Designing a minibinder against a DUF86 domain-containing protein

Target sequence: MEKLDRVRILSKLDEMIKYVEELQSMLPDQEEYLHDLIRRRACEKTIEVAIESLIDVCAMIVSAQQFGLPETEENIFDMLIEKKVLSSKLGEKLKDMKGFRNILIHRYGHVDDEIVYYNLSSHMNDFYEFENAVELYLQFISRTLP

Starting binder sequence: SAKEEVRRAIESAEDALITLRKMIRKLERRGFNASEEFDLGTLERIAEDPELQEKFIDAFSEEQLEIMLEQ

A model of the two together, with the target as the first chain:
Amino acid sequence: MEKLDRVRILSKLDEMIKYVEELQSMLPDQEEYLHDLIRRRACEKTIEVAIESLIDVCAMIVSAQQFGLPETEENIFDMLIEKKVLSSKLGEKLKDMKGFRNILIHRYGHVDDEIVYYNLSSHMNDFYEFENAVELYLQFISRTLP
Amino acid sequence: SAKEEVRRAIESAEDALITLRKMIRKLERRGFNASEEFDLGTLERIAEDPELQEKFIDAFSEEQLEIMLEQ
Repeated sequence: MEKLDRVRILSKLDEMIKYVEELQSMLPDQEEYLHDLIRRRACEKTIEVAIESLIDVCAMIVSAQQFGLPETEENIFDMLIEKKVLSSKLGEKLKDMKGFRNILIHRYGHVDDEIVYYNLSSHMNDFYEFENAVELYLQFISRTLP
Repeated sequence: SAKEEVRRAIESAEDALITLRKMIRKLERRGFNASEEFDLGTLERIAEDPELQEKFIDAFSEEQLEIMLEQ
């Protein structure tokens, strides 16, 4: 992996974490969330862009390491599990997160806001697990030159 | 001292750039605006040069260096 690729990957990872920290600061308790439309839309958009940044990191790793094109967009996480960038447990959590993002993008007012709040809360730690996994992977590939 | 501990952490790191990134992020979480001066491009140059590492360490207060060492 080239030095410039590492810097770009880490920069995108920082962007992702910035959005996660913003979300943590704005997400209220459930009762306030349900009664504040502006807060709901801000939280929803913030996690959407955080998830986009996470997917961008995945794509950047695939490209920089020349893992090849995934067969479908949904398979990028499976490819990273196969290449040992992600554990299978974390990969499954990230698939759930991508599914959640797709629901937010295509929302037509049919989604229960209590369920959206649950997903916002439950996926918060997944971003930090992903950051750790990417950092460990980048450290692993850098030690191939003793 | 905190300076010696930070120096040792950078010198012993498997990946100095990732270590420096974590140090700066800890400062930013505490409200110090460190990433404007020490962006990733700058940290990459520091990671490769022991003289720049000493200048990096010398740029921070003891309080800031202690924050960098937190788990």

All structures here were computed, and every effect on binding was judged from those models rather than measured.

Design 1. Following the binder swaps Asp15→Ser/Arg21→Thr, the complex showed severely impaired predicted binding. In the starting template, loop residue Asp15 had paired with the target's Arg6, while Arg21, on helix 2, formed salt bridges to the target's Asp14, Glu131 and Glu135. With short, neutral replacements, no reliable pose emerged. Lost charge pairing was the likely cause, though either swap could have been responsible.

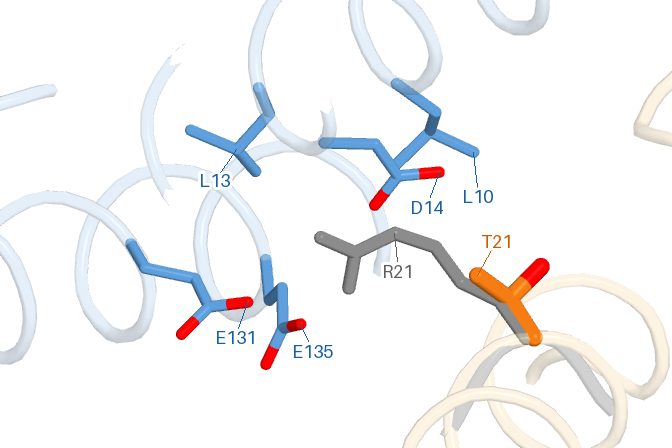
Arg21→Thr overlaid on the template's pose near target Asp14, Glu131 and Glu135, with the old side chain gray, the new one orange and target residues blue. In every panel, a dashed line is a polar contact in that particular model; the text goes by what most predictions agree on, which may be fewer bonds.

Design 2. My read on Ile18→Lys/Arg29→Tyr was a large loss in predicted affinity. Both sat on helix 2, where Ile18 had rested against the target's Leu10, Glu135 and Gln139, and Arg29 had paired with its Glu21. The binder's placement became uncertain, perhaps because a charge entered a partly greasy site as a salt bridge disappeared.

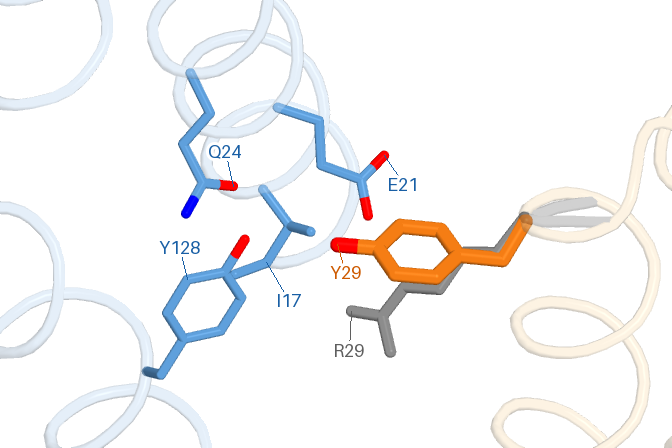
Arg29→Tyr overlaid on the template's pose near target Ile17, Glu21 and Tyr128.

Design 3. Arg25→Thr/Arg29→Tyr greatly weakened modelled binding. These helix 2 arginines had reached the target's Glu131 and Glu21, respectively. Removing both positive charges opposite an acidic surface plausibly explained why the model could not settle on a pose.

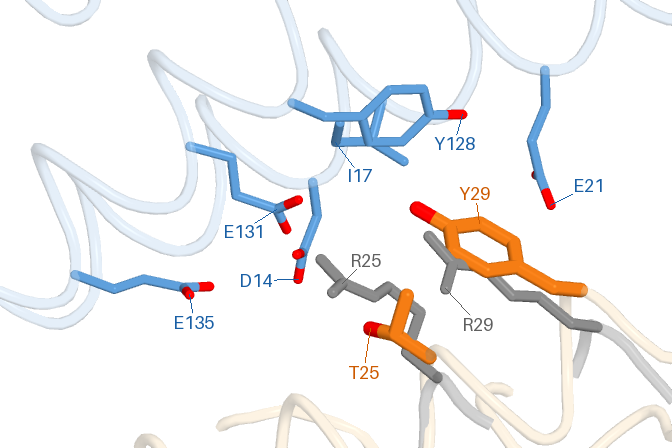
Arg25→Thr/Arg29→Tyr near target Asp14, Glu21 and Glu131.

Design 4. The Leu17→Glu/Glu48→Asp variant was predicted to bind far less tightly than the template. Leu17, on helix 2, had touched the target's Leu10, and Glu48, on helix 3, had paired with its Lys3. No dependable complex resulted. A carboxylate makes a poor neighbor for leucine, and the shorter aspartate may have strained to reach the lysine.

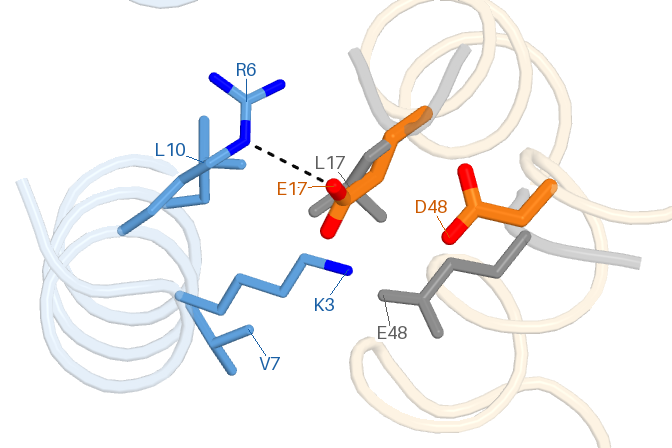
Leu17→Glu/Glu48→Asp near target Lys3, Arg6, Val7 and Leu10.

Design 5. The binder was altered by Thr19→Pro/Lys22→Arg, and its predicted grip tightened. On helix 2, Arg22 kept the lysine's salt bridge to the target's Glu135, lay against that residue and added a hydrogen bond to Asn132, as its broad guanidinium group allows. Pro19 only grazed the target's Gln139, but the binder's Glu14 and Asp15 gained backbone hydrogen bonds to it. Either swap could have helped, and this became the template.

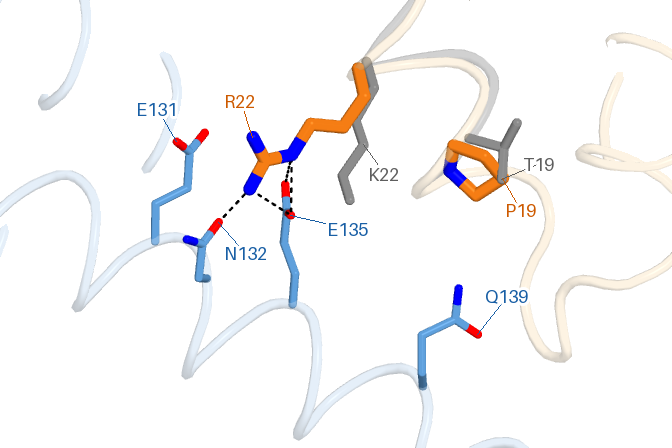
Thr19→Pro/Lys22→Arg near target Asn132, Glu135 and Gln139.

Design 6. Following Arg21→Gln/Arg29→His, computed binding fell sharply. Both replacements could form hydrogen bonds, but neither offered a dependable positive charge for the target's Asp14, Glu131, Glu135 or Glu21. That may be why the docking became unreliable.

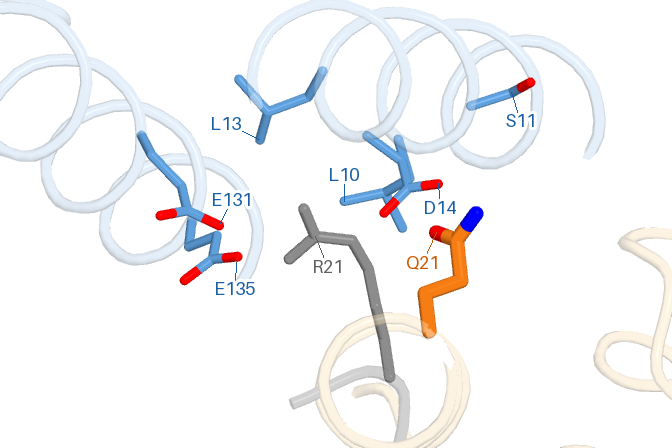
Arg21→Gln near target Leu10, Asp14, Glu131 and Glu135.

Design 7. For Arg29→Gln/Asp49→Ser, my read was a gain in predicted affinity. Gln29 replaced the salt bridge to the target's Glu21 with a hydrogen bond, so a positive charge there was evidently dispensable. Loop position 49 made no lasting contact before or after. Elsewhere, the binder's Arg25 gained a salt bridge to the target's Asp14, while some packing shifted. Both swaps were carried forward, their contributions unseparated.

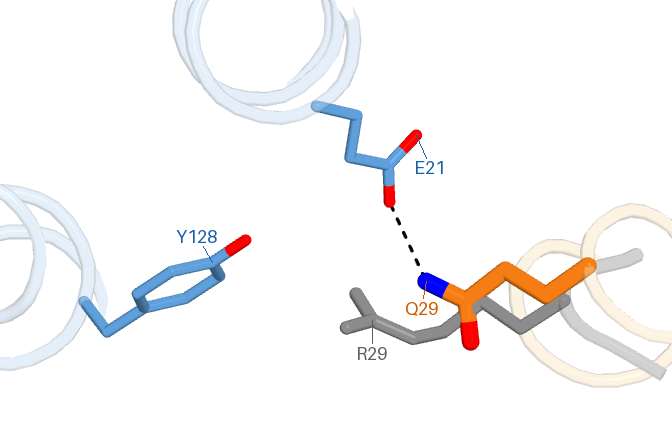
Arg29→Gln near target Glu21 and Tyr128.

Design 8. Leu40→Val weakened predicted binding. On helix 3, valine kept the leucine's contacts with the target's Leu10 and Ser11 and even added Val7. However, the binder's loop at positions 14 and 15 lost its backbone hydrogen bonds to the target's Gln139. The shorter, branched side chain may have changed how the whole binder sat.

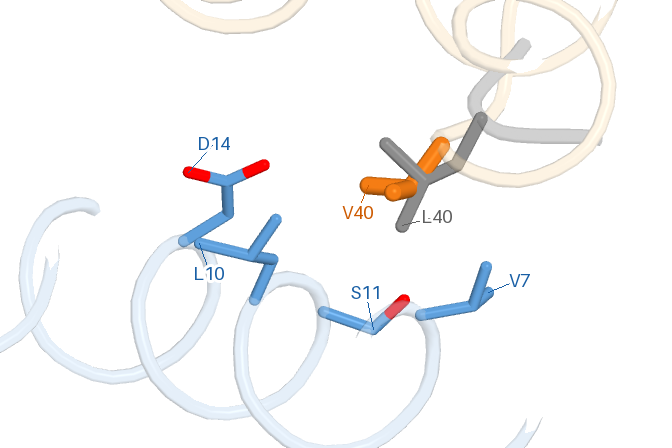
Leu40→Val near target Val7, Leu10 and Ser11.

Design 9. The complex with the Gln29→Glu/Glu44→Ile variant was modelled as much weaker than the template's, and its geometry was uncertain. Glu29 would have put a negative charge beside the target's Glu21. On helix 3, isoleucine might have suited the target's Val7, but could not keep Glu44's salt bridge to Arg6.

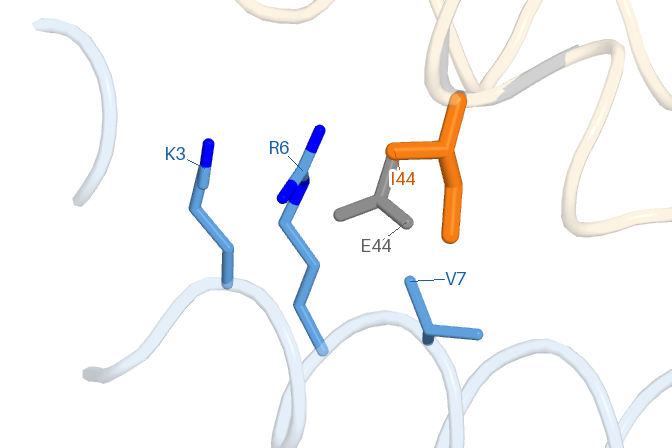
Glu44→Ile overlaid on the template's pose near target Lys3, Arg6 and Val7.

Design 10. The binder received Glu37→Lys, and its computed hold on the target grew firmer. Neither residue at this loop position touched the target consistently, so the contacts did not explain the gain. Longer-range attraction to the target's acidic patch was one possibility. Lys37 joined the template.

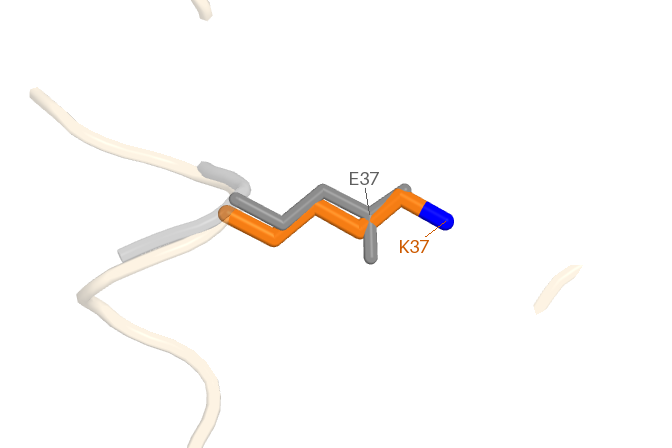
Glu37→Lys, with no target residue close enough to be drawn.

Design 11. Following Ile18→Tyr, the complex showed impaired predicted binding. Tyrosine still met the target's Leu10, Glu135 and Gln139 but lost Leu138, and the binder's nearby loop lost its backbone hydrogen bonds to Gln139. The bulky ring probably fitted this site less well than isoleucine.

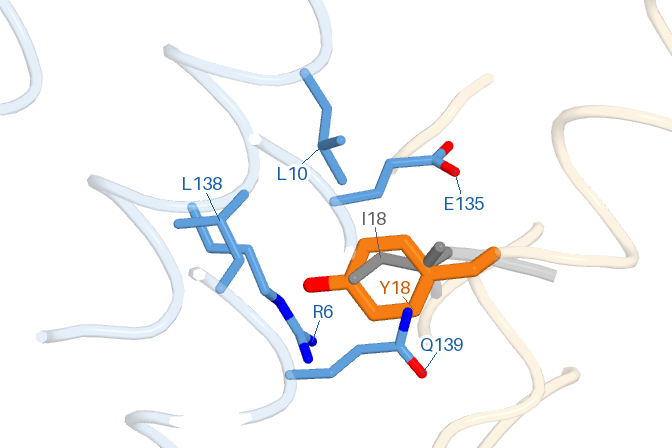
Ile18→Tyr near target Leu10, Glu135, Leu138 and Gln139.

Design 12. I read Arg25→Pro as a steep loss in predicted affinity. The arginine had bridged the target's Asp14 and Glu131 while lying along Ile17. Proline offered neither charge nor reach, and may also have distorted helix 2. No trustworthy pose remained.

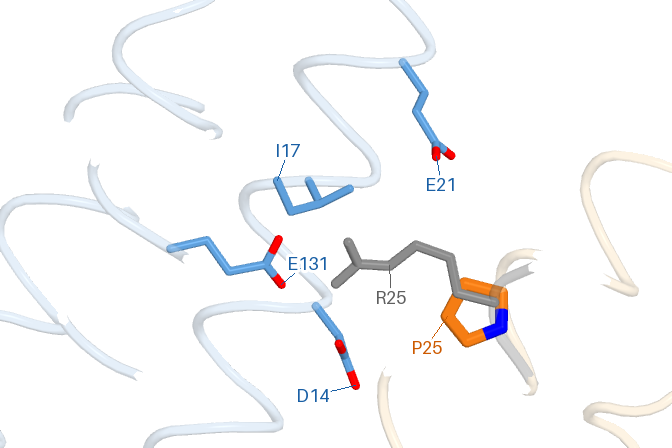
Arg25→Pro overlaid on the template's pose near target Asp14, Ile17 and Glu131.

Design 13. Glu14→Pro/Asp15→Gln strengthened modelled binding. In this binder loop, Pro14 gave up a salt bridge to the target's Arg143 and a backbone hydrogen bond to Gln139, nestling instead against Gln139, Ser142 and Arg143. Gln15 lost the salt bridge to the target's Arg6 but stayed against it and kept its own backbone bond to Gln139. Close fit and a stiffer loop perhaps outweighed the lost charges. This became the template.

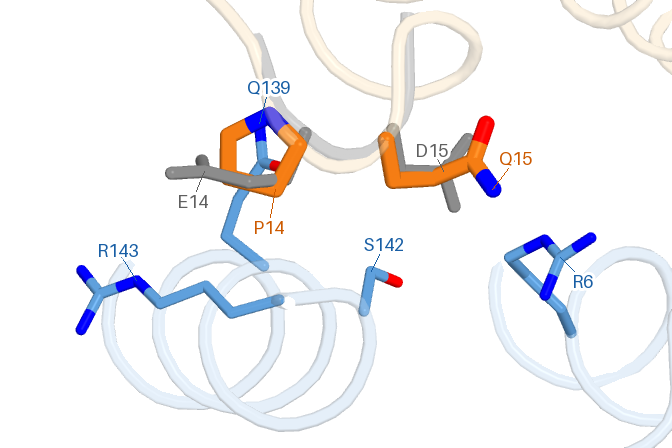
Glu14→Pro/Asp15→Gln near target Arg6, Gln139, Ser142 and Arg143.

Design 14. The Arg22→Ile/Leu40→Val variant was expected to bind much less tightly than the template, and could not be placed reliably. Isoleucine could not reproduce Arg22's salt bridges to the target's Glu131 and Glu135 or its hydrogen bond to Asn132. This probably compounded the cost of Val40, already unfavorable alone.

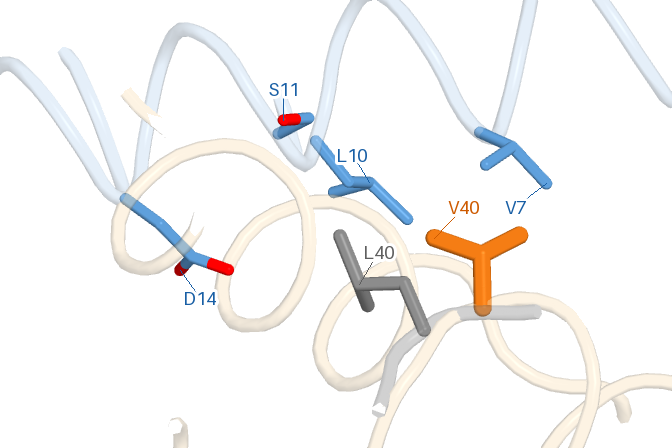
Leu40→Val overlaid on the template's pose near target Val7, Leu10 and Ser11.

Design 15. The binder was changed by Ala13→Ser/Ile18→Leu, and its predicted grip loosened drastically. Loop residue Ala13 had only brushed the target's Gln139, while Ile18 had fitted against Glu135, Leu138 and Gln139. The contacts did not readily explain why such mild swaps left the pose in doubt, though isoleucine's exact shape may have mattered.

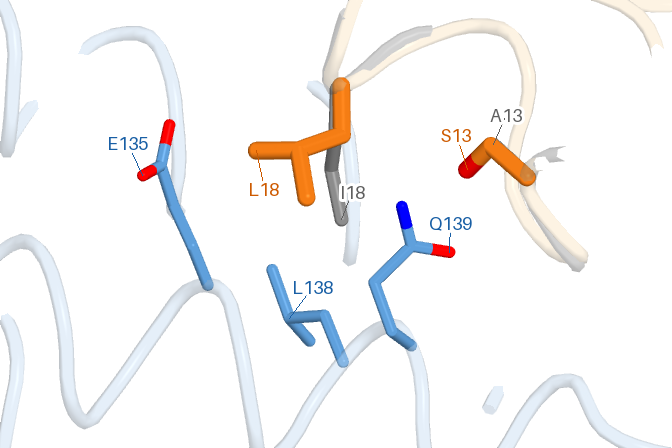
Ala13→Ser/Ile18→Leu overlaid on the template's pose near target Glu135, Leu138 and Gln139.

Design 16. Following Arg21→Lys, modelled binding was badly impaired, with no convincing pose. This lone swap preserved the charge, so charge was apparently not enough. Arginine's longer reach and forked head probably let it engage the target's Asp14, Glu131 and Glu135 together while its stem lay against Leu10.

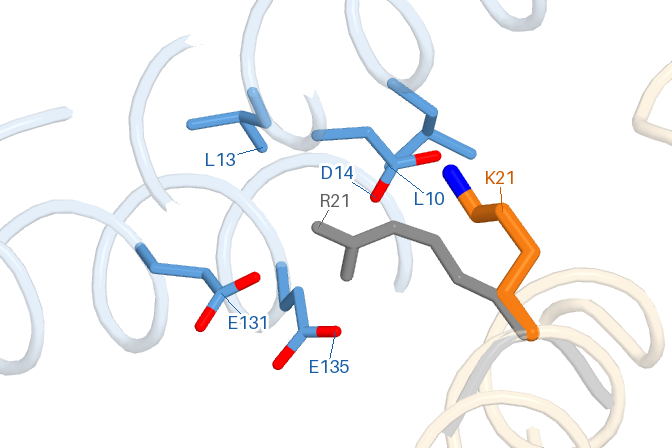
Arg21→Lys overlaid on the template's pose near target Leu10, Asp14, Glu131 and Glu135.

Design 17. My read on Arg21→Gly/Arg22→Lys was a major drop in predicted affinity. Both arginines had paired with the target's Glu131 and Glu135, and without them the arrangement was unresolved. Since the starting binder had tolerated Lys22, I suspected mainly the glycine, which removes the side chain and tends to destabilize helices.

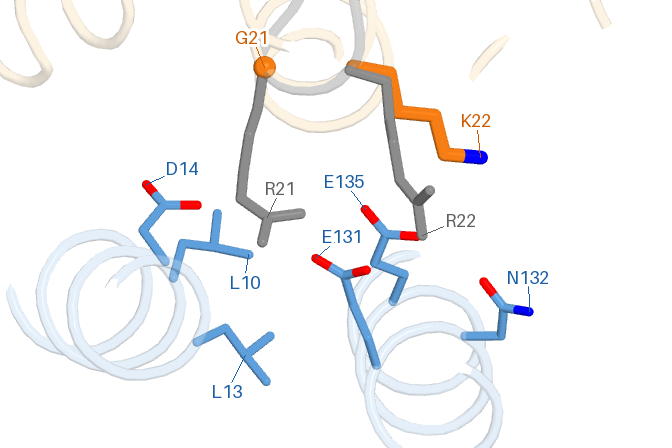
Arg21→Gly/Arg22→Lys overlaid on the template's pose near target Asp14, Glu131, Asn132 and Glu135.

Design 18. Gln15→Glu/Arg25→His weakened computed binding substantially. Glu15 restored a salt bridge to the target's Arg6 but lost the backbone bond to Gln139. His25 managed only a hydrogen bond to the target's Asp14, giving up salt bridges to Asp14 and Glu131 and contact with Ile17. The binder's Arg22 and Gln29 also lost hydrogen bonds. The restored charge pair apparently could not compensate.

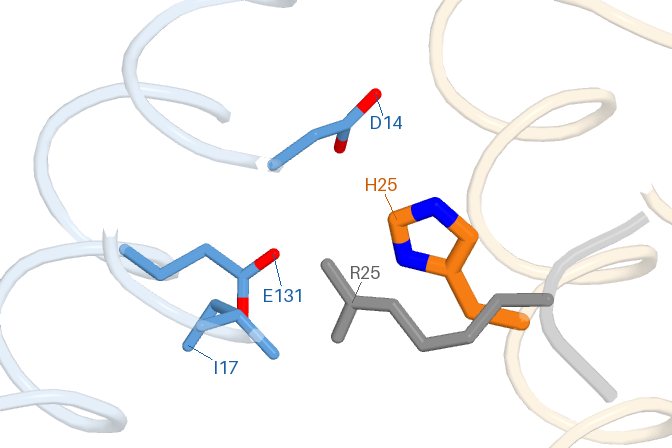
Arg25→His near target Asp14, Ile17 and Glu131.

Design 19. The complex with the Arg22→Gln/Leu40→Ala variant was predicted to be far weaker than the template's, with no well-defined pose. Glutamine lacked the charge to pair with the target's Glu131 and Glu135, and alanine probably left a gap over its Leu10 and Ser11. Either loss could have contributed.

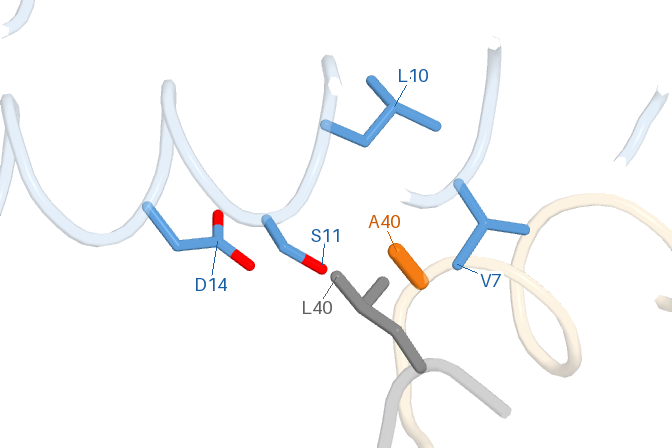
Leu40→Ala near target Val7, Leu10 and Ser11.

The best binder overall was design 13, carrying Glu14→Pro/Asp15→Gln/Thr19→Pro/Lys22→Arg/Arg29→Gln/Glu37→Lys/Asp49→Ser. Its interface was confidently modelled, and its predicted binding was far better than that of the starting binder.

Final binder sequence: SAKEEVRRAIESAPQALIPLRRMIRKLEQRGFNASEKFDLGTLERIAESPELQEKFIDAFSEEQLEIMLEQ

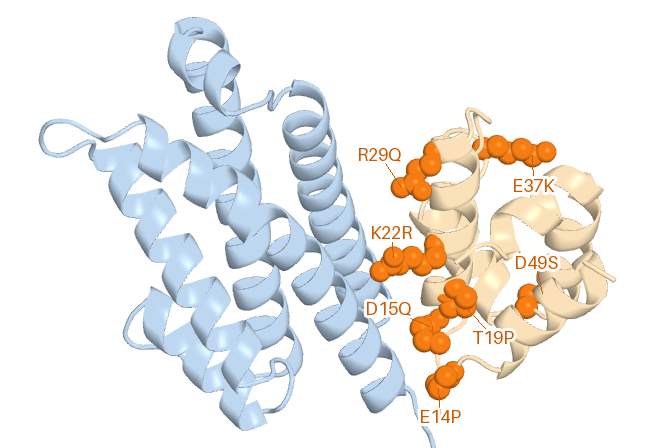
The whole final complex, with the target pale blue, the binder pale orange and side chains that differ from the start as orange spheres.

So what did this target want? The predictions favored arginines at binder positions 21, 22 and 25, facing the target's acidic Asp14, Glu131 and Glu135. The evidence was clearest at 21, where even lysine fell short. Beside them, the models favored aliphatic side chains: binder Leu17 and Leu40 against the target's Leu10, and Ile18 against its Glu135, Leu138 and Gln139.

Around that core, the favored binder set Pro14 and Gln15 against the target's Gln139, offered neutral Gln29 to its Glu21, and kept Glu44 and Glu48 opposite its Arg6 and Lys3. These positions were only changed in pairs, so their individual worth was less certain. Lys37 was favored without direct contact.

The predictions argued against replacing the central arginines, shrinking Leu40 or putting a tyrosine ring at 18. More tentatively, they disfavored charges at 17 and 18, an acid at 29 and losing the acid at 44.